The target was a bacterial glutaredoxin domain-containing protein.

Target sequence: MQIMELYFYEDCEYSQIVIHTISKLKILDKITFKDIRLNPDYAKELEDLTGNITVPCLLKEEGFIKEAKEIRKYLVSNFL

Starting nanobody, numbered sequentially along the chain: EVQLVESGGGLVQPGRSLTLSCAASGFLFSIFGMGWYRQAPGKQRELVAAIGTRGTEYADSVKGRFTISRDNAKNSIYLQMNSLRPEDTALYYCALITDLRDVRDVDDLDYWGQGTQVTVSS

A model of the two together, with the target as the first chain:
């Protein structure tokens, strides 16, 4: 089972593009959602792992992807 | 697996009240909007009420009679339906709303429950 983590915040338009893709691919149950504005510990995690708090960020087994377009390409390639 | 399970439907007389429940699982409930939709025979599915993280929206036909609420601890939303009328008869669906801009575009919603029947009749 492949579980991925998405760091985001609700009002972020780029994060919403990724969340929309996740919904259309029917993979919501494969994503752990980490809202960095509702829980500052997630922002600290993101900074420690990736060097900054830029969202959206998809964390997976091999590393992380930032940039909504790249995240969307990855998800479509792996789950479409 | 994302699951949305409605309950609480039934046959009631006009003027009576009914409370619908929707239990959600398989995703982080507190960060998404949820909504109640209904479909009467021969009609399109329509919004009844939606609740986001910061507010609610109601169809004009139910304002003042229906109340949506959520309990994040129980991963549930509720629809309190008061002063029921025969035209409220429909199959009532719970839906996940990942983008509140889509609340009235039912074709853009991807996650639905199976529905619970509400019949308002003498």
């Amino acid at each position: 089972m492949q579980i991925m983590e998405l760091y985001f915040y609700e009002d972020c338009e780029y994060s919403q593009i990724v969340i929309h893709t996740i919904s259309k691919l029917k993979i919501l149950d494969k994503i752990t959602f980490k809202d960095i504005r509702l829980n500052p510990d997630y922002a600290k995690e993101l900074e420690d792992l990736t060097g900054n708090i830029t969202v959206p960020c998809l964390l997976k087994e091999e590393g992380f992807i930032k940039e909504a377009k790249e995240i969307r390409k990855y998800l479509v390639s792996n789950f479409l | 697996e994302v699951q949305l399970v409605e309950s609480g439907g039934g046959l009631v007389q006009p003027g009576r009240s009914l409370t619908l429940s929707c239990a959600a699982s398989g995703f982080l409930f507190s960060i998404f909007g949820m909504g109640w939709y209904r479909q009467a025979p021969g009609k399109q599915r329509e919004l009844v009420a939606a609740i986001g993280t910061r507010g609610t929206e109601y169809a004009d036909s139910v304002k003042g009679r229906f109340t949506i609420s959520r309990d994040n601890a129980k991963n549930s939303i509720y629809l309190q339906m008061n002063s029921l009328r025969p035209e409220d008869t429909a199959l009532y669906y719970c839906a996940l709303i990942t983008d509140l801009r889509d609340v009235r575009d039912v074709d853009d919603l991807d996650y639905w429950g199976q529905g619970t029947q509400v019949t308002v009749s003498s």

Every structure and every verdict on binding here was computed, not measured.

The first mutant carried Ile31Trp in the nanobody's CDR1 loop. The starting design could not be placed reliably on the target, so Ile31 had no known partners. The mutant was predicted to bind worse, and the starting design remained the current lead. The tryptophan version had no dependable pose either, leaving no contacts to explain the drop.

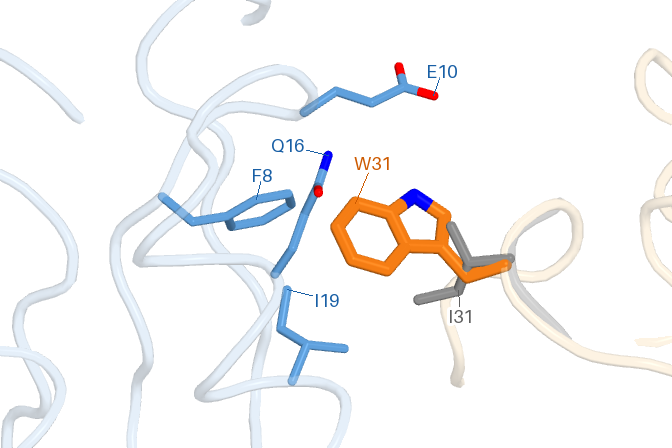
Ile31Trp, with the old binder laid onto the new pose, showing the old side chain in gray, the new one in orange and target residues Phe8, Glu10, Gln16 and Ile19 in blue. These views use one predicted model apiece and draw its polar contacts as dashes; the text follows the consensus of the predictions, so the two can differ.

Asp107Asn removed a negative charge from CDR3, at a position whose partners were also unknown. Computed binding stayed about the same, and the swap was dropped. The binder's placement was still uncertain.

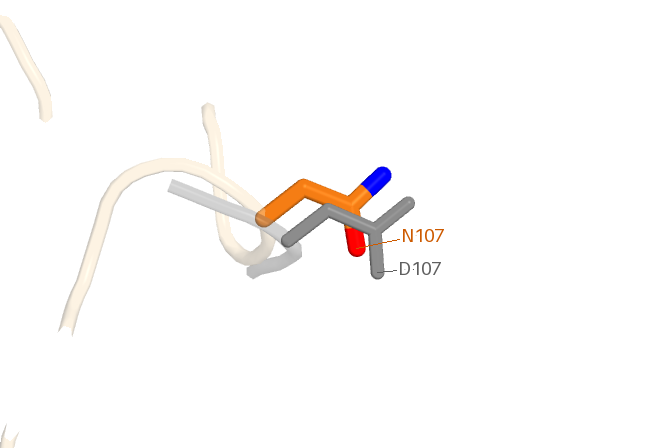
Asp107Asn, with no target residue near enough to draw.

Leu28Thr put a smaller, polar side chain into CDR1, replacing a leucine with no assignable contacts. This mutant was predicted to bind better and became the current lead. The binder now had a credible pose, with its Thr28 resting against target Phe33. A compact side chain may have fitted beside that ring more easily than leucine did.

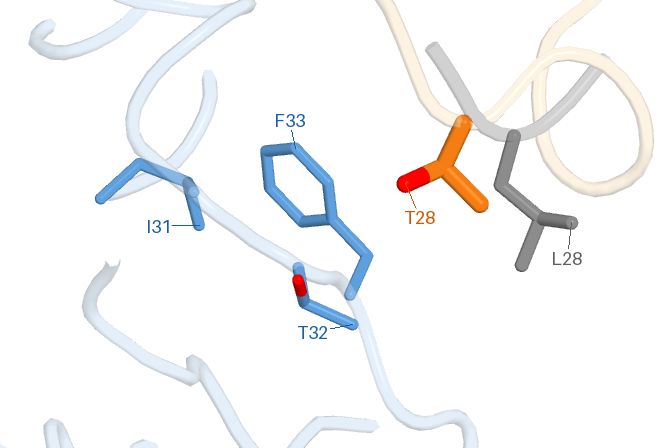
Leu28Thr beside target Ile31, Thr32 and Phe33.

Thr28Trp replaced that threonine, and its contact with target Phe33, with the largest side chain available. Computed binding went down, so threonine stayed. The pose became uncertain again, as it had been with leucine, which suggested there was little room for bulk against this strand of the target.

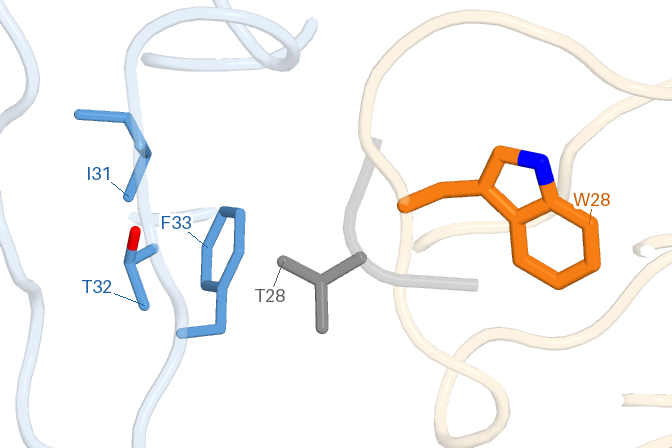
Thr28Trp beside target Ile31, Thr32 and Phe33.

Asp102Arg reversed the charge of a CDR3 residue that had no consistent contact with the target. The swap was predicted to stabilize the complex and was carried forward. Arg102 only grazed target His20, but the loop gained contacts elsewhere: binder Leu96 met target Leu28, binder Thr98 met target Ile19, and binder Arg101 formed a salt bridge with target Glu13. Meanwhile, Thr28 and Phe32 in CDR1 lost their packing against target Phe33 and Ile19, respectively. The benefit was probably indirect, arising from how CDR3 settled.

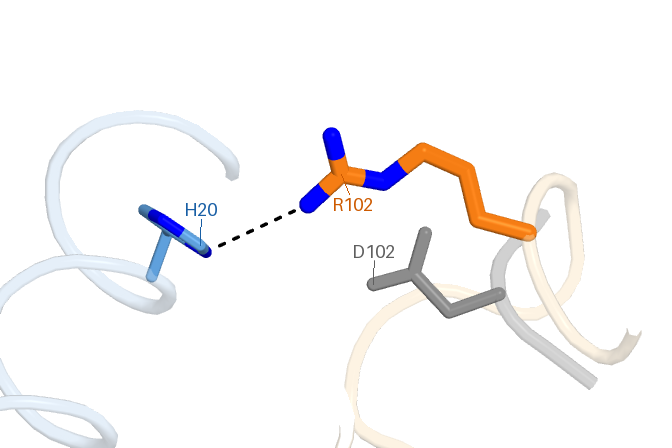
Asp102Arg near target His20.

The next mutant combined two CDR3 swaps, Leu96Ile and Leu100Phe. Leu96 had lain against target Leu28, while Leu100 had only brushed target Glu10. Computed binding rose sharply, and both swaps entered the current lead.

Ile96 kept the contact with target Leu28, and Phe100 found no steady partner. Binder Thr28 regained its packing against target Phe33 and hydrogen-bonded to that residue's backbone. Binder Tyr111 lost a contact with target Ser23 but gained a hydrogen bond to the backbone of target Ile27. Both loops may have seated better, though neither swap was tested alone and neither could take the credit.

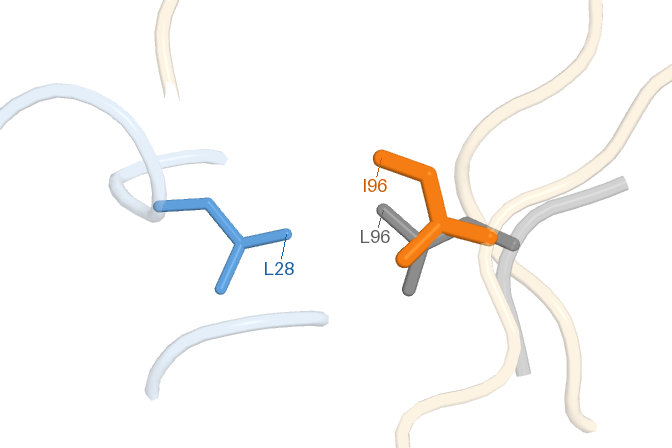
Leu96Ile beside target Leu28.

Tyr111Ala cut back a CDR3 residue that packed against target Lys26 and Leu28 and hydrogen-bonded to the backbone of target Ile27 and Leu28. The mutant was predicted to bind far worse. Alanine made no lasting contact, and binder Ile96 and Asp110 lost their packing against target Leu28 and Lys26, respectively. Tyrosine offers both a broad ring and a hydrogen-bonding hydroxyl, and here it seemed to anchor its neighbors too.

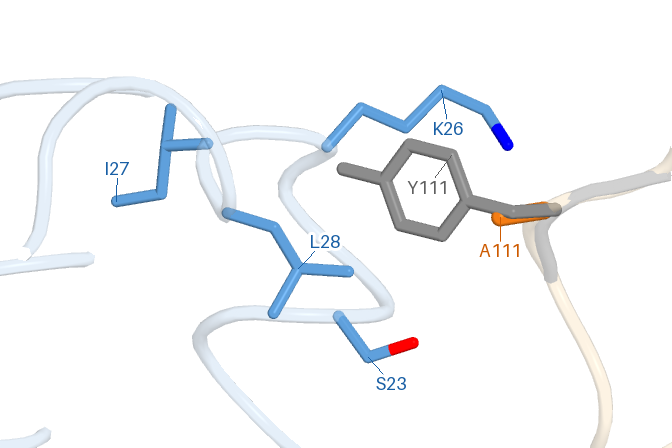
Tyr111Ala with target Ser23, Lys26, Ile27 and Leu28.

Next door, Asp110Ala removed a carboxylate. The aspartate had formed a salt bridge with target Lys24 and a hydrogen bond with target Ser23, while packing against both and against Lys26. The swap was expected to reduce affinity. Alanine still touched target Ser23 and Lys26 and kept a backbone hydrogen bond to the latter, but the salt bridge and the bond to Ser23 were gone, which likely explained the cost. Binder Thr28 also lost its hold on target Phe33.

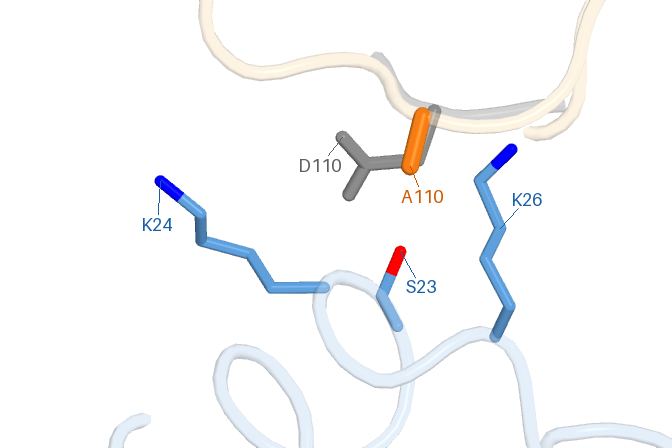
Asp110Ala with target Ser23, Lys24 and Lys26.

Ile96Arg put a long, charged side chain where the binder's isoleucine had met target Leu28. It was predicted to destabilize the complex severely, and no reliable pose remained. Burying a charge against a leucine is costly, so this position probably needed to stay hydrophobic.

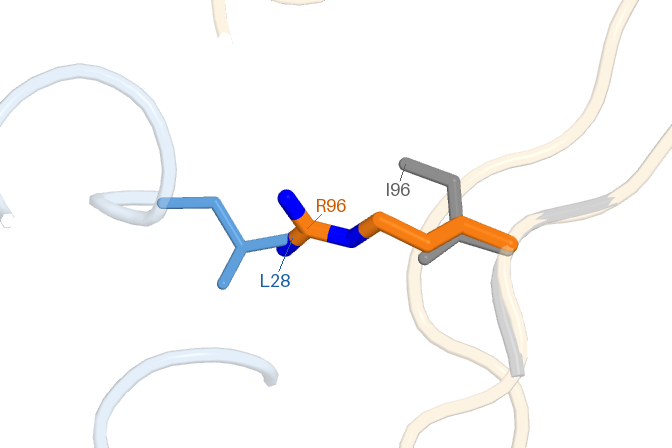
Ile96Arg near target Leu28, with the mutant laid onto the earlier design's pose.

Tyr111Arg exchanged the binder's tyrosine, which lay along target Lys26, Ile27 and Leu28, for another large side chain. Computed binding fell steeply. Arg111 placed its positive charge near that of target Lys26, and binder Asp110 lost its hydrogen bonds to target Ser23 and Lys26. Repulsion may have contributed, but the alanine result suggested that losing the tyrosine was damaging in itself.

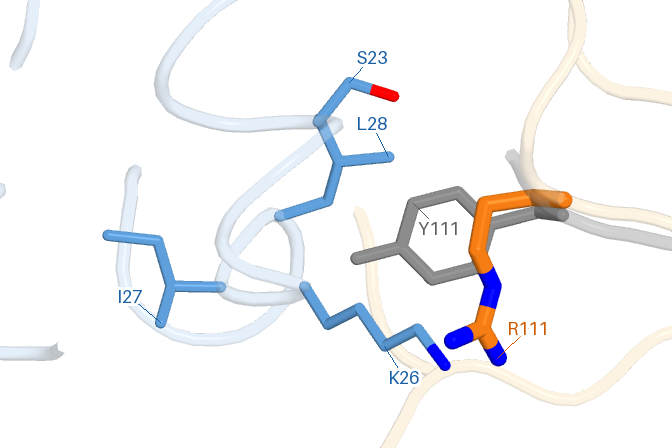
Tyr111Arg with target Ser23, Lys26, Ile27 and Leu28.

Back in CDR1, Ile31Met replaced a branched side chain that sat against target Phe8 and Phe33 with a longer, flexible one. Predicted binding hardly moved, and the current lead kept isoleucine. Methionine held on to target Phe33 and reached Asp35 instead of Phe8. Elsewhere the binder gained contacts with target Leu38, Gln16 and Glu10, while its Asp110 stopped packing against target Lys26. The gains and losses may simply have balanced.

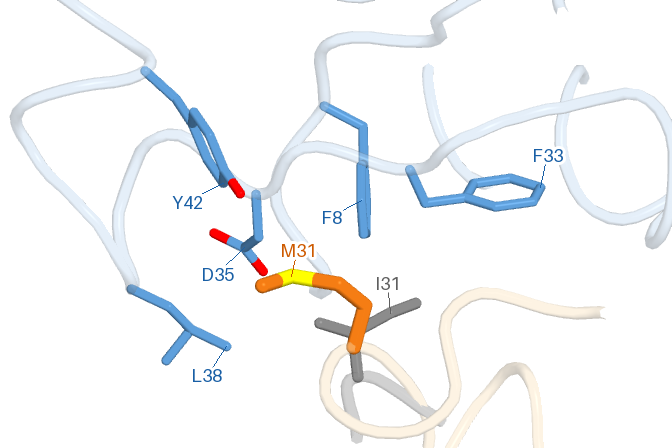
Ile31Met among target Phe8, Phe33, Asp35, Leu38 and Tyr42.

Phe32Leu took the aromatic ring from a CDR1 residue in contact with target Leu28 and Phe33. The mutant was predicted to bind about as well and was not adopted. Leucine reached the same two partners, amid shifts that included a new salt bridge from binder Arg54 to target Glu10. A nonpolar side chain appeared to be enough here, with or without a ring.

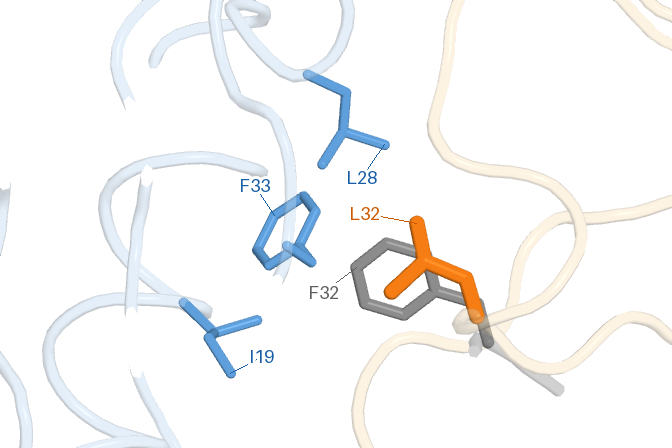
Phe32Leu with target Ile19, Leu28 and Phe33.

Ile31Val trimmed one carbon from the binder residue touching target Phe8 and Phe33. This swap was expected to enhance affinity, and it joined the current lead. Valine touched the same two rings, so the contacts alone did not explain the gain. With methionine neutral and tryptophan unfavorable in the starting design, one plausible reading was that a small hydrophobic residue fitted most comfortably.

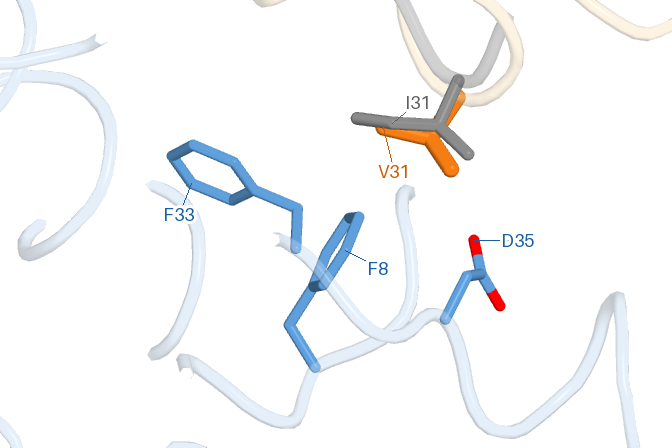
Ile31Val with target Phe8, Phe33 and Asp35.

Gly26Arg added a positive side chain in CDR1, where glycine had made only glancing contact with target Leu28 and Asp29. Computed binding went down. Arginine merely skimmed target Asp29 and formed no salt bridge. Binder Thr28 came off target Phe33, and binder Phe32 shifted from target Leu28 to Phe8 and Ile19. Glycine allows backbone shapes that other residues resist, so replacing it may have distorted the loop.

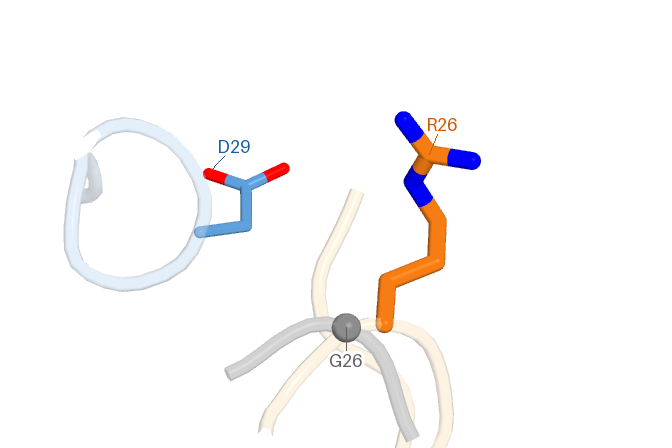
Gly26Arg near target Asp29.

Arg101His changed the CDR3 residue that formed a salt bridge with target Glu13. Expected affinity was essentially unchanged, and arginine stayed. Histidine gave up the bridge and made only faint contact with target Asp11. The ion pair apparently contributed little, as is common when water competes for both charges.

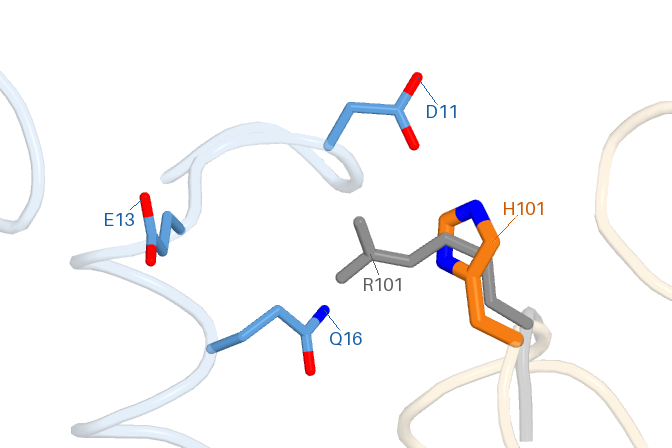
Arg101His with target Asp11, Glu13 and Gln16.

Thr28Ser and Thr98Ser together removed one methyl group each from CDR1 and CDR3. Thr28 had packed against target Phe33 and bonded to its backbone, while Thr98 had touched target Ile19 and made a backbone hydrogen bond to target Gln16. The double mutant was predicted to bind much worse.

Both hydrogen bonds survived, as did the packing against target Phe33, but Ser98 no longer reached target Ile19. The binder also lost the Arg101 salt bridge and the packing of its Val2 and Asp110 against target Asp29 and Lys26, respectively. The missing methyl at position 98 was a reasonable suspect, but the effects of the two swaps could not be separated.

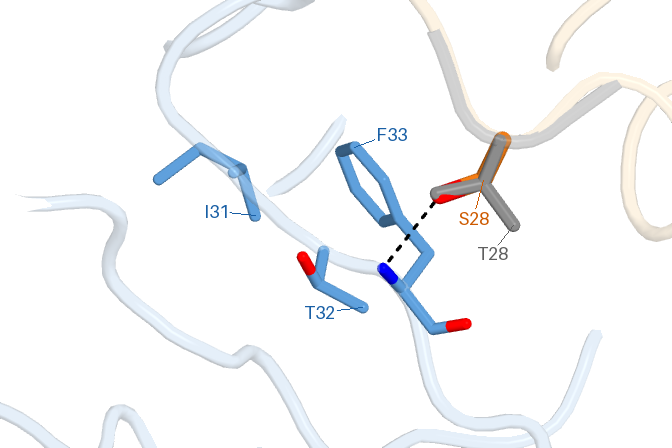
Thr28Ser beside target Ile31, Thr32 and Phe33.

Phe32Tyr added a hydroxyl to the binder ring that lay against target Leu28 and Phe33. The swap was predicted to destabilize the complex greatly, and the binder could no longer be placed with confidence. Since leucine had been tolerated, the likely trouble was a polar tip pushed into a snug, greasy site with no hydrogen-bonding partner.

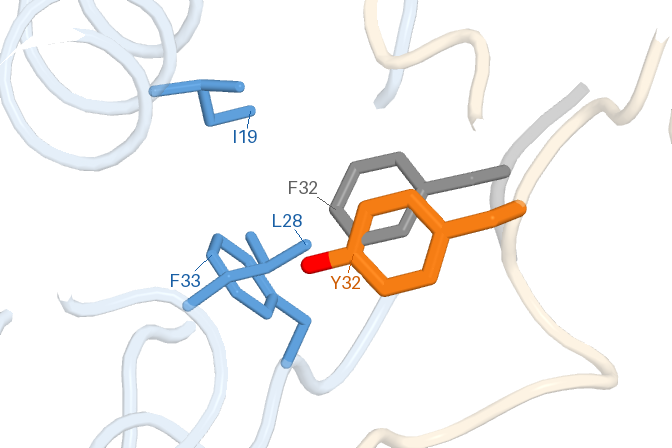
Phe32Tyr with target Ile19, Leu28 and Phe33.

Asp107Ala removed the charge from a CDR3 residue that only just reached target Lys24. Computed binding held steady, and the swap was not kept. Alanine made the same marginal contact. Like the earlier asparagine, it suggested that this charge mattered little.

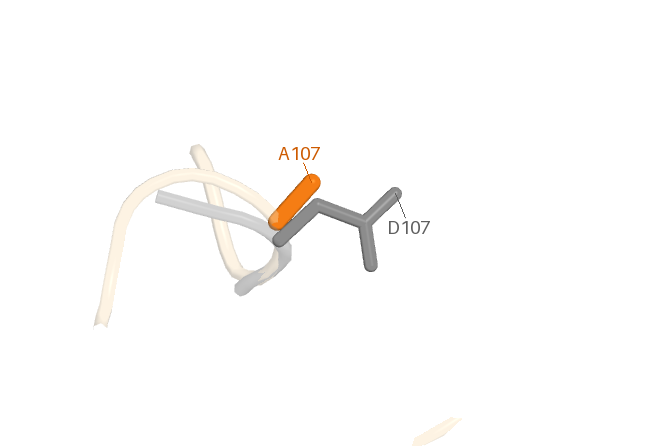
Asp107Ala, with no target residue close enough to be shown.

Phe27His put a smaller, more polar ring in CDR1, where phenylalanine had leaned on target Leu28. It was expected to reduce affinity, so phenylalanine stayed. Histidine scarcely reached that leucine, and binder Thr28 lost both of its contacts with target Phe33. New packing elsewhere, against target Ile19, Ser23 and Leu28, apparently did not compensate. The hydrophobic ring probably helped hold CDR1 in position.

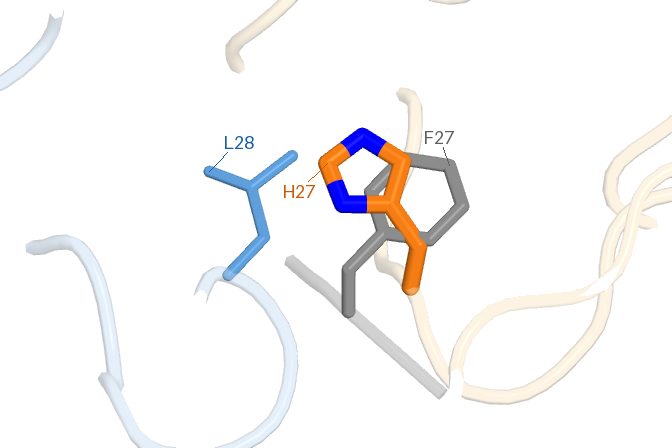
Phe27His beside target Leu28.

The best design overall was the Ile31Val mutant, which also carried Leu28Thr, Leu96Ile, Leu100Phe and Asp102Arg. It was predicted to bind far better than the starting nanobody, with a confidently modelled interface.

Final sequence: EVQLVESGGGLVQPGRSLTLSCAASGFTFSVFGMGWYRQAPGKQRELVAAIGTRGTEYADSVKGRFTISRDNAKNSIYLQMNSLRPEDTALYYCAIITDFRRVRDVDDLDYWGQGTQVTVSS

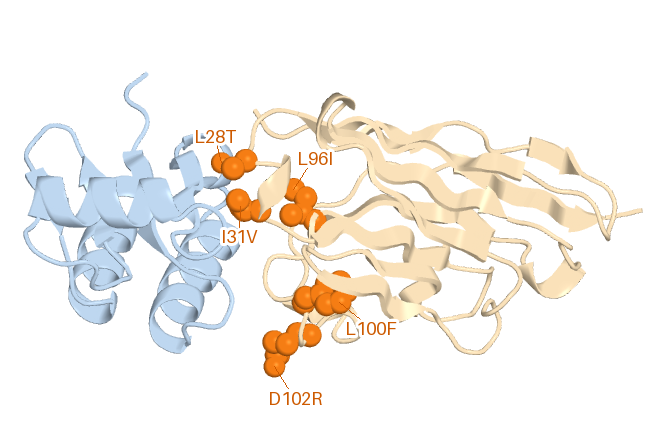
The whole final complex, with the target in pale blue, the binder in pale orange and the side chains that differ from the start as orange spheres.

The predictions favored a binder that covered the target's hydrophobic Phe8, Ile19, Leu28 and Phe33 with closely fitting side chains. Target Leu28 was central, gathering binder Phe27, Phe32, Ile96 and Tyr111 around it. Against target Phe33, compact residues did best, with threonine at binder position 28 and valine at 31, while position 32 accepted phenylalanine or leucine. Binder Thr98 covered target Ile19, though its value was never tested alone.

Polar contacts seemed to count most along target Ser23 to Leu28, where the predictions favored aspartate at binder position 110 to pair with target Ser23 and Lys24, and tyrosine at 111 to pack and bond to the target's backbone. Binder positions 101 and 107 tolerated the swaps tried, and arginine was preferred to aspartate at 102 despite little direct contact.

On the binder, the changes to avoid for predicted affinity were bulky residues at 28, tryptophan at 31, arginine in place of Gly26, added polarity or charge at 27, 32 or 96, serines at both 28 and 98, and the loss of Asp110 or Tyr111.